# Reading a binder surface against an RNase H-like domain

The target is the reverse transcriptase RNase H-like domain-containing protein from the spider *Araneus ventricosus*.

Target sequence: MAKATLLYHPSVDAKLALVTDSRDFAMGGVLQEISSNGPKPLGFFPKKLSPTQCKYSTYDRELLAAYSAIQHFRHLLEARVFTLYVDHKPLIFAFKQKQGKATPRRLKQLDFISQFTTDIKCLPGKGNVVADTLSRICEIQFSSLSDLEL

Starting minibinder: DEKIYIGEGFLVIVEREDDEQYVDIYHLENDEARFLVEVVFEASSDAKIRIEETGNELTITIRLADDLAFILRVRLLPNGRVRITARFREIEQ

Co-folded model of the target and the binder:
């Protein structure tokens, strides 16, 4: 990719969050800068799923979304601490337990994500309401919208 | 090749690089532009992008495929806050 930088650069000491979501036909991610005033969206990465990917299980689509978003935002995430938020609890357990019967594709994607972060959380129920917003990335409510102050 | 929208409250710059398009959105105030947010998506050719500004709200509709759109809305709020929402919409074939 030839575009080297996001026009807005997060501060050196800002915490970053990457939130991903998938639907039957699309997936997306949003990179956020987290401050005392809450999350600030920096960039969105929407993508249509291929016909083959549309047939993936919910687990595999959510894994693909996380994998793809990290690849997309790699230039901002490399060598930085960030939290990955997903909306599929079984995926979180996969990172902790490393299933021995996983397909080669699942293993490749899990290993890649693990190289960037081990701080992986499910959005709902943690006092951070962003999960409900991003489980509907194709609808409404990045609750973090109130946090993007000018 | 870039395309530029200049409105009353918003500036939108659309660029294409290789197989990706970049949509950069700025708030215009007092002859200055302040970055708000970027959308980046894969496109093999220039995607259909509709930009509509009504009052304090910008709506950007990006046709990701023949059957899928991504809709971003940016609303200016009191005290310099900004609300950004995003959703997918299926397009009838």
């Amino acid at each position: 990719m030839a575009k080297a930088t996001l026009l807005y650069h997060p501060s050196v000491d800002a915490k970053l969050a990457l939130v991903t979501d998938s639907r039957d036909f699309a997936m997306g991610g949003v990179l956020q800068e987290i401050s005392s005033n809450g999350p600030k969206p920096l960039g969105f990465f929407p993508k249509k799923l291929s016909p083959t990917q549309c047939k993936y299980s919910t687990y595999d689509r959510e894994l693909l979304a996380a994998y793809s978003a990290i690849q997309h935002f790699r230039h901002l995430l490399e060598a930085r601490v960030f939290t990955l938020y997903v909306d599929h609890k079984p995926l979180i357990f996969a990172f902790k337990q490393k299933q021995g019967k996983a397909t080669p594709r699942r293993l490749k994607q899990l290993d890649f994500i693990s190289q960037f972060t081990t701080d992986i959380k499910c959005l709902p129920g943690k006092g951070n309401v962003v999960a409900d917003t991003l489980s509907r990335i194709c609808e409404i409510q990045f609750s973090s919208l109130s946090d993007l102050e000018l | 090749d870039e395309k530029i929208y200049i409105g009353e409250g918003f500036l939108v710059i659309v660029e294409r690089e290789d197989d990706e398009q970049y949509v950069d959105i700025y708030h215009l105030e007092n002859d200055e532009a302040r970055f708000l947010v970027e959308v980046v998506f894969e496109a093999s050719s220039d995607a259909k992008i509709r930009i509509e500004e009504t009052g304090n709200e910008l709506t950007i509709t990006i046709r990701l495929a023949d059957d899928l759109a991504f809709i971003l809305r940016v609303r200016l709020l009191p005290n310099g806050r900004v609300r950004i929402t995003a959703r997918f919409r299926e397009i009838e074939q």

Nothing here has been measured in a laboratory: the structures are computed models, and each effect on binding is called from a structure prediction model's own score for the interface.

## Leucine 36 to isoleucine

In simulations of the complex with the target, the leucine 36 to isoleucine variant is predicted to bind about as favorably as the starting design, which is the first running best and remains so. Residue 36 is on the binder's strand 4, where either side chain only grazes the target's Pro41. The two are isomers, equally greasy, so little change is unsurprising. Nearby, the binder's Val37 picks up the target's Leu42 while Phe35 lets go of Leu7.

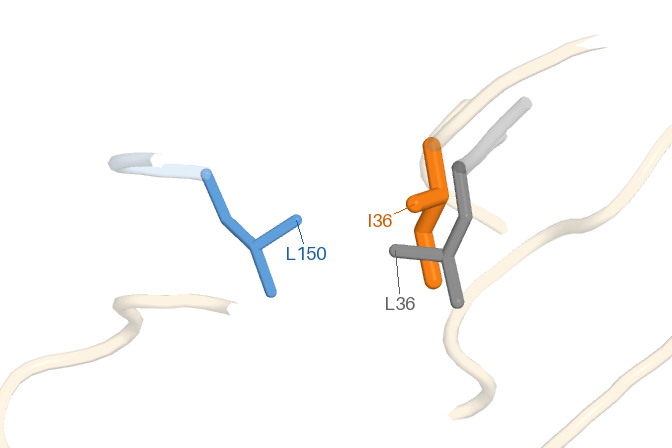
Leucine 36 to isoleucine on the binder, with the old side chain in gray, the new one in orange and the target's Leu150 in blue. These views use one predicted model apiece and draw its polar contacts as dashes; only those that persist from model to model count as bonds in the text.

## Glutamate 17 to arginine, with tyrosine 26 to tryptophan

The arginine 17, tryptophan 26 form of the binder is predicted to grip the target about as tightly as the running best, which is kept. On strand 2, Glu17 rests against the target's Lys3; Arg17 gives that up and only brushes Ala4, perhaps because two positive charges repel. On strand 3, Trp26 keeps Tyr26's contact with the target's Leu7, one flat aromatic replacing another. With both changes made together, their separate effects stay unknown.

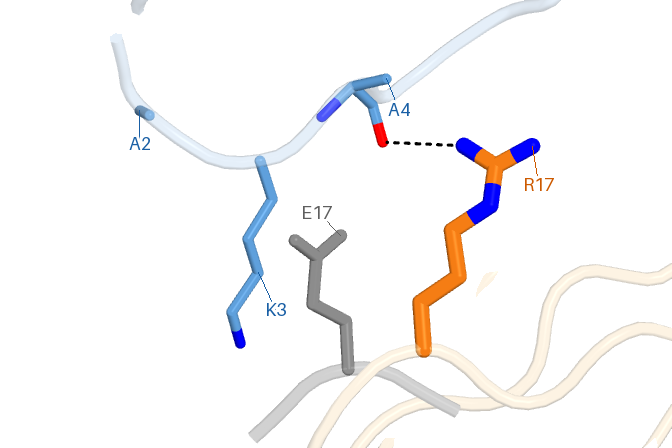
The glutamate 17 to arginine substitution, shown with Ala2, Lys3 and Ala4 of the target.

## Glutamate 42 to tyrosine

Now, when it comes to glutamate 42 to tyrosine, predicted binding to the target gets worse, and the substitution is dropped. Glu42, on strand 4, forms a salt bridge with the target's Lys47 as well as lying against it. Tyr42 still touches Lys47 and adds Phe45, but it has no negative charge to offer. The likely reason for the loss is that the added aromatic contact does not make up for the missing charge pair.

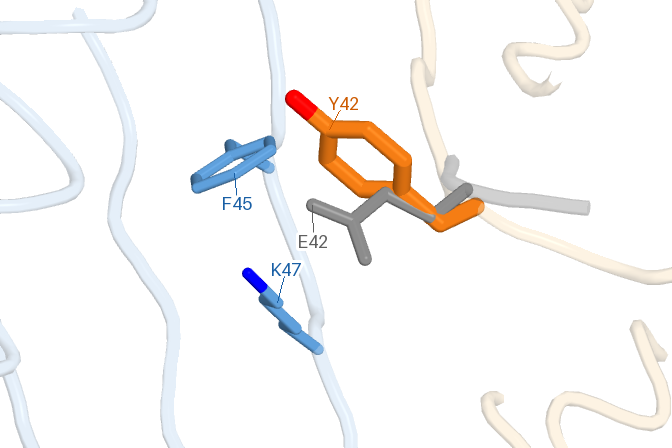
The glutamate 42 to tyrosine substitution beside the target's Phe45 and Lys47.

## Arginine 34 to glutamate

Arginine 34 to glutamate on the binder: predicted binding roughly flat vs. the running best, which carries on unchanged. The side chain's charge is reversed, yet neither Arg34 nor Glu34, on strand 4, holds a steady contact with the target. A residue that is not engaged probably has little to lose, even to so drastic a swap, although the modelled pose does shift somewhat.

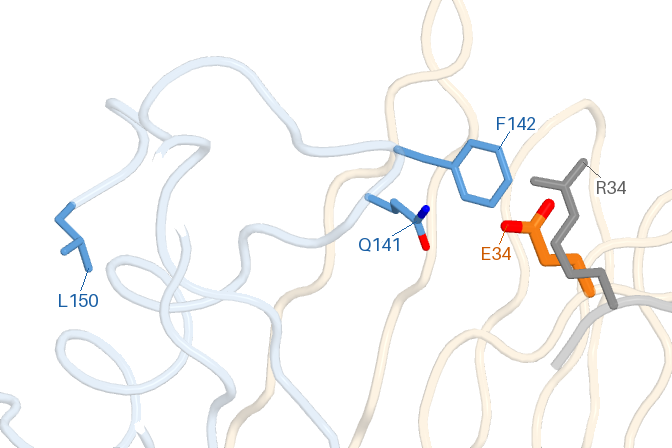
The arginine 34 to glutamate substitution, with the target's Gln141, Phe142 and Leu150 drawn.

## Leucine 72 to alanine, with phenylalanine 88 to leucine

The variant with leucine 72 to alanine and phenylalanine 88 to leucine is scored against the running best, and its predicted binding is judged about equivalent. It is not adopted. Ala72, on strand 7, is too short to keep Leu72's contact with the target's Phe44. On strand 8, Leu88 keeps Pro46 but loses Ala26, Met27 and Ile137. Elsewhere the binder's Glu20 gains a hydrogen bond to the target's His72, and Val37 reaches Leu42. These gains may offset the trimmed contacts, though the model cannot show that they do.

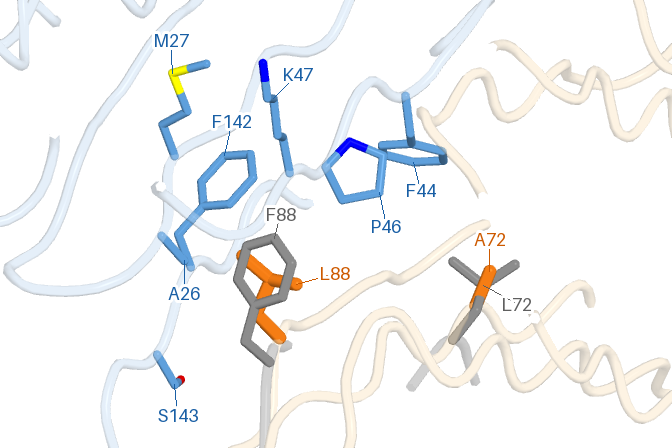
Leucine 72 to alanine and phenylalanine 88 to leucine, near the target's Ala26, Met27, Phe44, Pro46, Lys47, Phe142 and Ser143.

## Valine 40 to isoleucine, with arginine 75 to valine

In simulations of the complex with the target, the variant with valine 40 to isoleucine and arginine 75 to valine is predicted to bind more favorably than the running best, and it becomes the new one. Residue 40 is on strand 4, where its backbone hydrogen bonds with the backbone of the target's Phe44 before and after. Val40 lies against His72; the longer Ile40 also reaches Phe73. Residue 75, on strand 7, has no steady target contact in either form. Binder residues Glu20 and Glu42 both gain hydrogen bonds to His72. The extra greasy reach of Ile40 is the likelier source of the gain, but this pair alone cannot prove it.

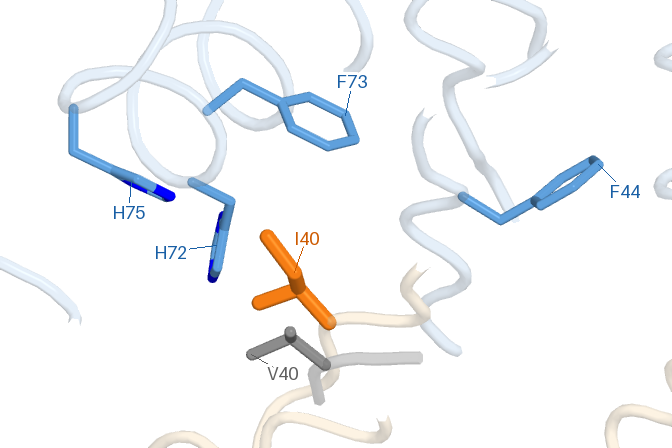
The valine 40 to isoleucine substitution, with Phe44, His72, Phe73 and His75 of the target.

## Alanine 86 to glycine

The glycine 86 form of the binder is predicted to grip the target about as tightly as the new running best, and alanine stays. On strand 8, Ala86 sits against the target's Phe44, and Gly86, with no side chain beyond hydrogen, only skims it. The binder's Glu17 also loses a salt bridge with Lys3, and Tyr22 loses its contact with the same lysine. The contacts alone would suggest a loss, so they do not explain the level result.

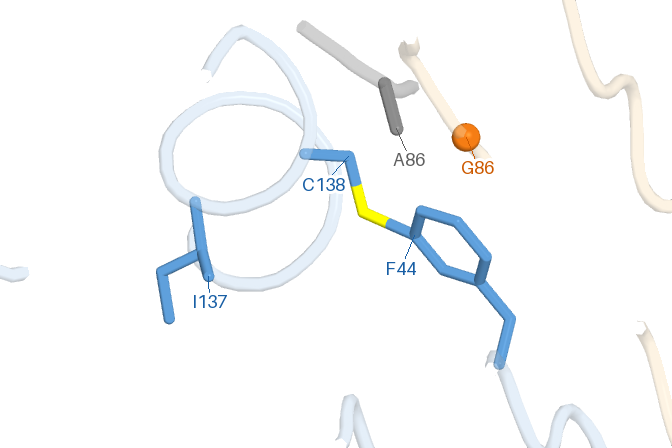
The alanine 86 to glycine substitution, drawn with the target's Phe44, Ile137 and Cys138.

## Phenylalanine 88 to leucine

Now, when it comes to phenylalanine 88 to leucine, this time alone, predicted binding to the target stays about where it was, and the running best stands. Phe88 lies against the target's Ala26, Pro46 and Ile137. Leu88 touches Ala26, Met27 and Pro46 only lightly. The neighborhood remains greasy, and leucine is greasy too, which may be why the smaller side chain is tolerated.

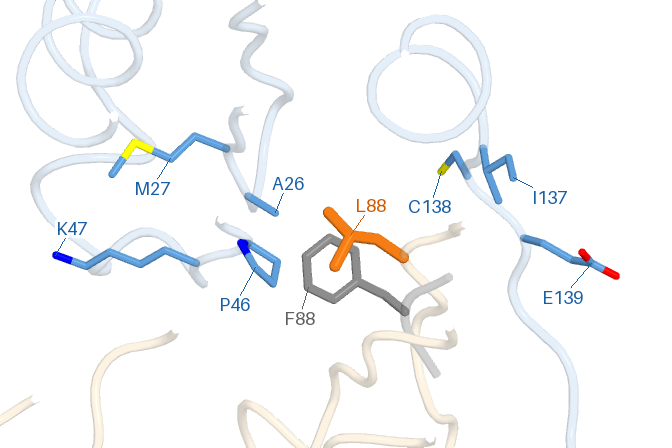
The phenylalanine 88 to leucine substitution among the target's Ala26, Met27, Pro46, Lys47, Ile137, Cys138 and Glu139.

## Isoleucine 40 to valine, with arginine 63 to lysine

Isoleucine 40 to valine with arginine 63 to lysine on the binder: predicted binding down vs. the running best, so both are discarded. Val40 keeps the backbone hydrogen bond with the target's Phe44 and the contact with His72, but loses Phe73. Glu20 lets go of His72 as well. Residue 63, on strand 6, touches nothing steadily in either form and keeps its positive charge. Since Val75 is still present here, the drop supports Ile40 as the useful half of the earlier pair, without quite isolating it.

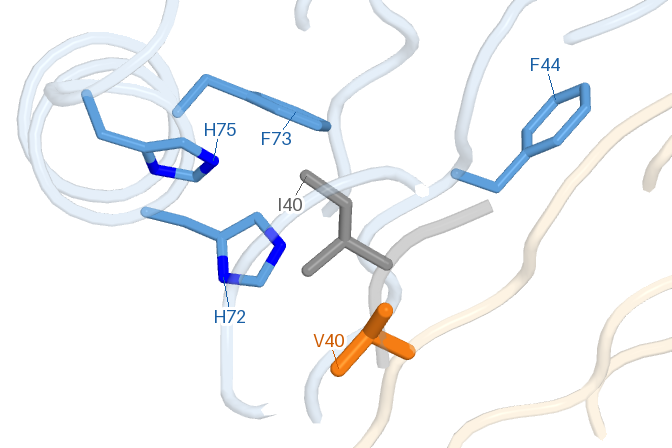
The isoleucine 40 to valine substitution, with the target's Phe44, His72, Phe73 and His75.

## Arginine 50 to serine, with leucine 68 to tyrosine

The variant with arginine 50 to serine and leucine 68 to tyrosine is scored against the running best, and its predicted binding is judged worse. Neither change is kept. Residue 50, on strand 5, has no steady target contact before or after. On strand 7, Tyr68 lies against the target's Phe25 and Lys48, just as Leu68 does. The contacts therefore leave the loss unexplained, and the pairing leaves it unassigned.

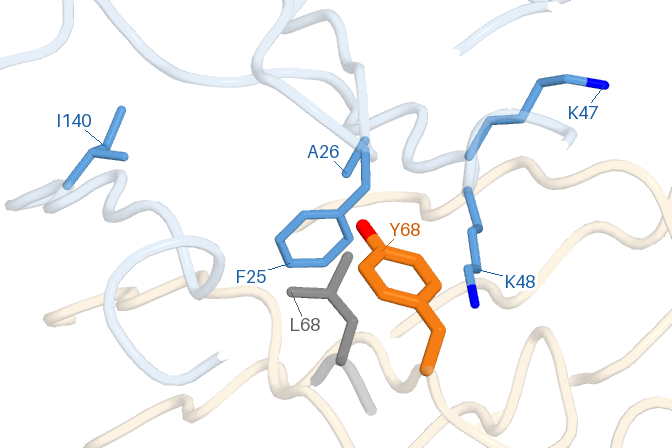
The leucine 68 to tyrosine substitution, near Phe25, Ala26, Lys47, Lys48 and Ile140 of the target.

## Glutamate 38 to isoleucine

In simulations of the complex with the target, the glutamate 38 to isoleucine variant is predicted to bind more favorably than the running best, and it takes over that place. In both forms the backbone of residue 38, on strand 4, hydrogen bonds with the backbone of the target's Leu42 and Phe44. What changes is the side chain: Glu38 makes no steady contact of its own in the running best, whereas Ile38 lies against Thr5. A greasy side chain probably suits this spot better than a charged one, and here the substitution stands alone, so the predicted gain belongs to it.

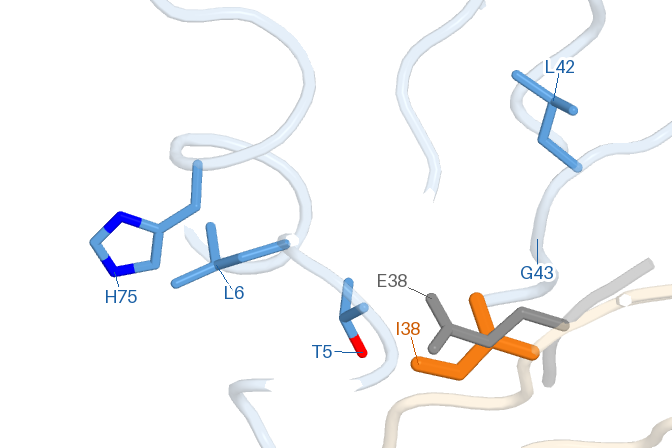
The glutamate 38 to isoleucine substitution, with the target's Thr5, Leu6, Leu42, Gly43 and His75.

## Threonine 85 to arginine

The arginine 85 form of the binder is predicted to grip the target about as tightly as the running best, which is retained. Residue 85 is on strand 8, and neither threonine nor the longer, charged arginine finds a steady partner on the target. The level result fits a position that takes no direct part in the interface.

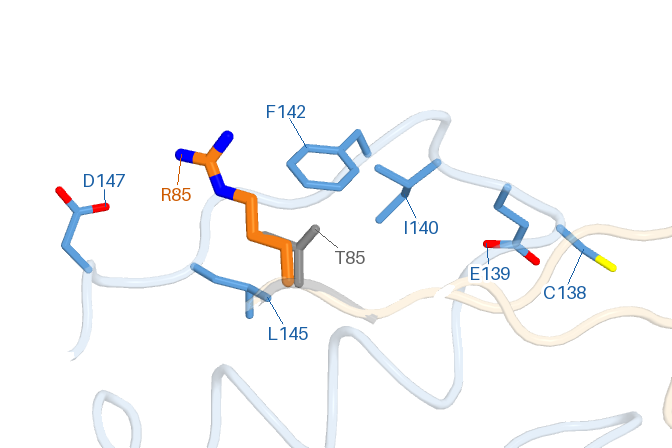
The threonine 85 to arginine substitution, with the target's Cys138, Glu139, Ile140, Phe142, Leu145 and Asp147.

## Alanine 86 to glycine, now beside isoleucine 38

Now, when it comes to alanine 86 to glycine on the updated design, predicted binding to the target again stays about where it was, and alanine remains. Gly86 loses the contact with the target's Phe44, but its backbone forms a hydrogen bond with the backbone of Ser135. The binder's Glu15 also comes to rest on Lys3. These new contacts may compensate for the lost methyl group.

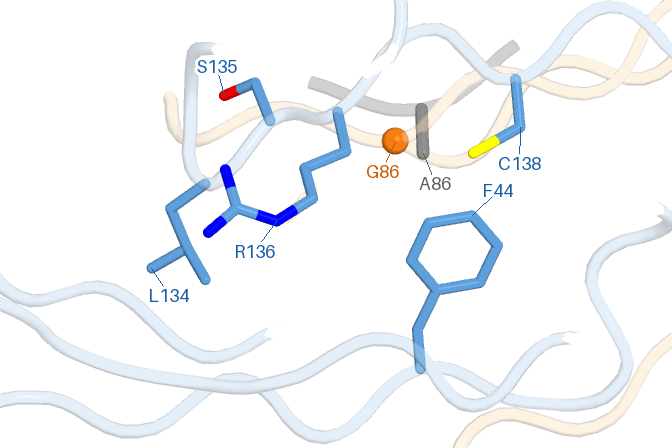
The alanine 86 to glycine substitution, drawn with Phe44, Leu134, Ser135, Arg136 and Cys138 of the target.

## Leucine 36 to glutamate, with phenylalanine 88 to tryptophan

Leucine 36 to glutamate with phenylalanine 88 to tryptophan on the binder: predicted binding roughly flat vs. the running best, which is left as it is. Glu36 trades light touches on the target's Pro41 and Leu148 for a salt bridge with Arg136, a sensible match of charges. Trp88 keeps Ala26 and Pro46, loses Leu134, and adds Phe25 and Phe142. More contacts do not bring a better prediction here, and the contacts do not say why.

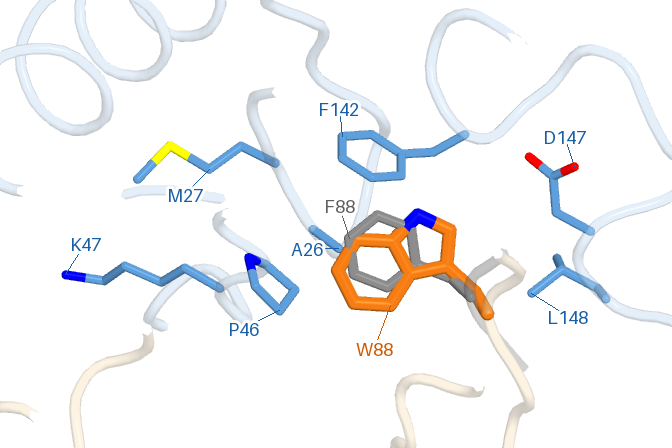
The phenylalanine 88 to tryptophan substitution, near the target's Ala26, Met27, Pro46, Lys47, Phe142, Asp147 and Leu148.

## Valine 37 to isoleucine, with isoleucine 38 to serine

The variant with valine 37 to isoleucine and isoleucine 38 to serine is scored against the running best, and its predicted binding is judged worse. The running best is kept. Ile37 holds the target's Phe44 and adds Pro41. Ser38 keeps the backbone hydrogen bonds with Leu42 and Phe44 but loses Thr5, and the binder's Ile40 drops His72. The small, polar serine is the likelier culprit, in line with the gain seen when isoleucine arrived at 38, but the two changes are not separated.

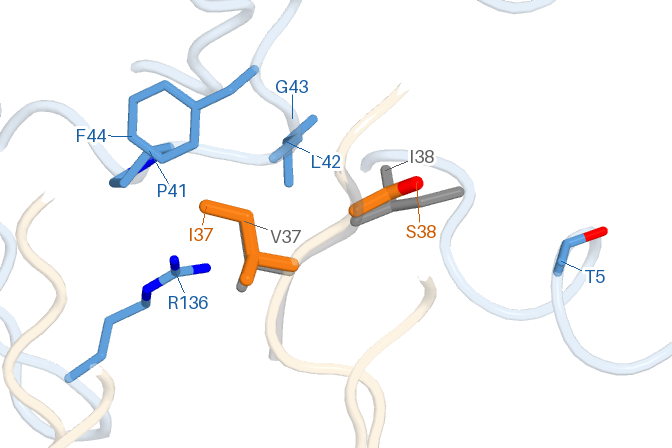
Valine 37 to isoleucine and isoleucine 38 to serine, with the target's Thr5, Pro41, Leu42, Gly43, Phe44 and Arg136.

## Glutamate 2 to arginine, with glutamate 90 to methionine

In simulations of the complex with the target, the variant with glutamate 2 to arginine and glutamate 90 to methionine is predicted to bind about as favorably as the running best, which does not change. Arg2, on strand 1, merely brushes the target's Thr5. On strand 8, Met90 settles against Phe25, which Glu90 only grazes, as expected of a greasy side chain near an aromatic ring. Even so, the extra contact brings no clear predicted benefit.

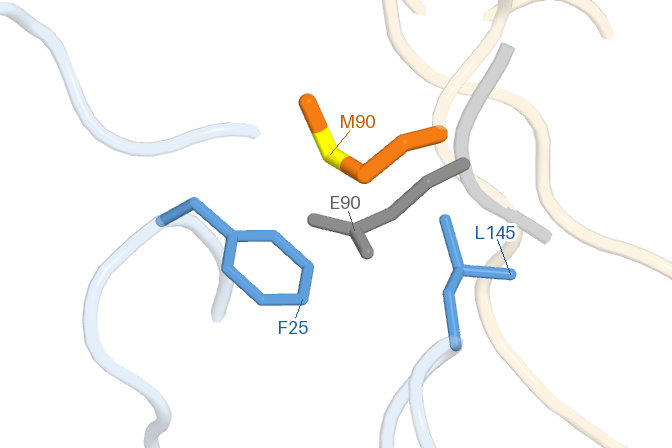
The glutamate 90 to methionine substitution, with Phe25 and Leu145 of the target.

## Leucine 68 to phenylalanine, with phenylalanine 70 to serine

The phenylalanine 68, serine 70 form of the binder is predicted to grip the target less tightly than the running best, and it is set aside. Both residues are on strand 7. Phe68 keeps the target's Lys48 and adds Ala26. Ser70 keeps only Pro46, where Phe70 also covers Phe44 and Leu134. Swapping a large aromatic for a small polar group probably costs the most, though the change at 68 may contribute.

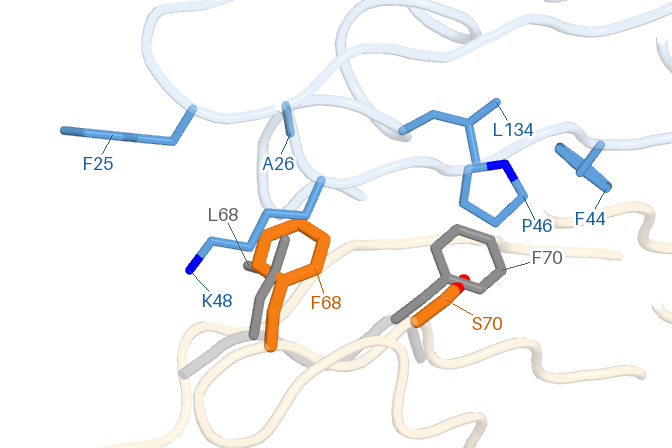
Leucine 68 to phenylalanine and phenylalanine 70 to serine, near the target's Phe25, Ala26, Phe44, Pro46, Lys48 and Leu134.

## The overall best design

The best design is the one with isoleucine 38, isoleucine 40 and valine 75. Its predicted binding is far better than that of the starting design, and the model is confident in its interface.

Final binder: DEKIYIGEGFLVIVEREDDEQYVDIYHLENDEARFLVIVIFEASSDAKIRIEETGNELTITIRLADDLAFILRVVLLPNGRVRITARFREIEQ

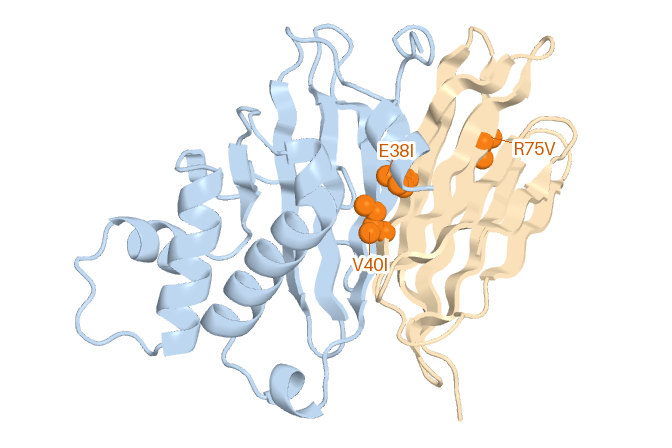
The whole final complex, with the target in pale blue, the binder in pale orange and the side chains that differ from the start as orange spheres.

## What this target wants from a binder

The predictions favor a binder that lays strand 4 along the target's Leu42 to Lys47 stretch, with strands 7 and 8 covering the greasy surface around Phe44 and Pro46. Backbone hydrogen bonds from residues 38 and 40 run through the design, so side chains there are best chosen to add to them. Position 38 favors isoleucine over glutamate, and probably over serine. Position 40 appears to favor isoleucine over valine, for its reach to Phe73 beside His72; both comparisons carried a second change, but they agree.

At the lysine-rich edge, position 42 favors glutamate, which pairs with Lys47, over tyrosine. Position 68 is best left as leucine, since both variants with an aromatic there are predicted to be worse, though each had a companion change. Position 70 probably needs its large aromatic.

Other sites are more forgiving. Position 88 accepts leucine, and tryptophan in a paired variant, without a clear predicted change, and position 86 accepts glycine. Positions 34 and 85, which lack steady contacts in the variants tried there, tolerate a change of charge. What to avoid, then, is giving up the charge at 42 and, probably, placing small polar groups at 38 or 70. Nor should a longer list of contacts be taken as a promise of better binding: several variants gain contacts and are predicted to do no better.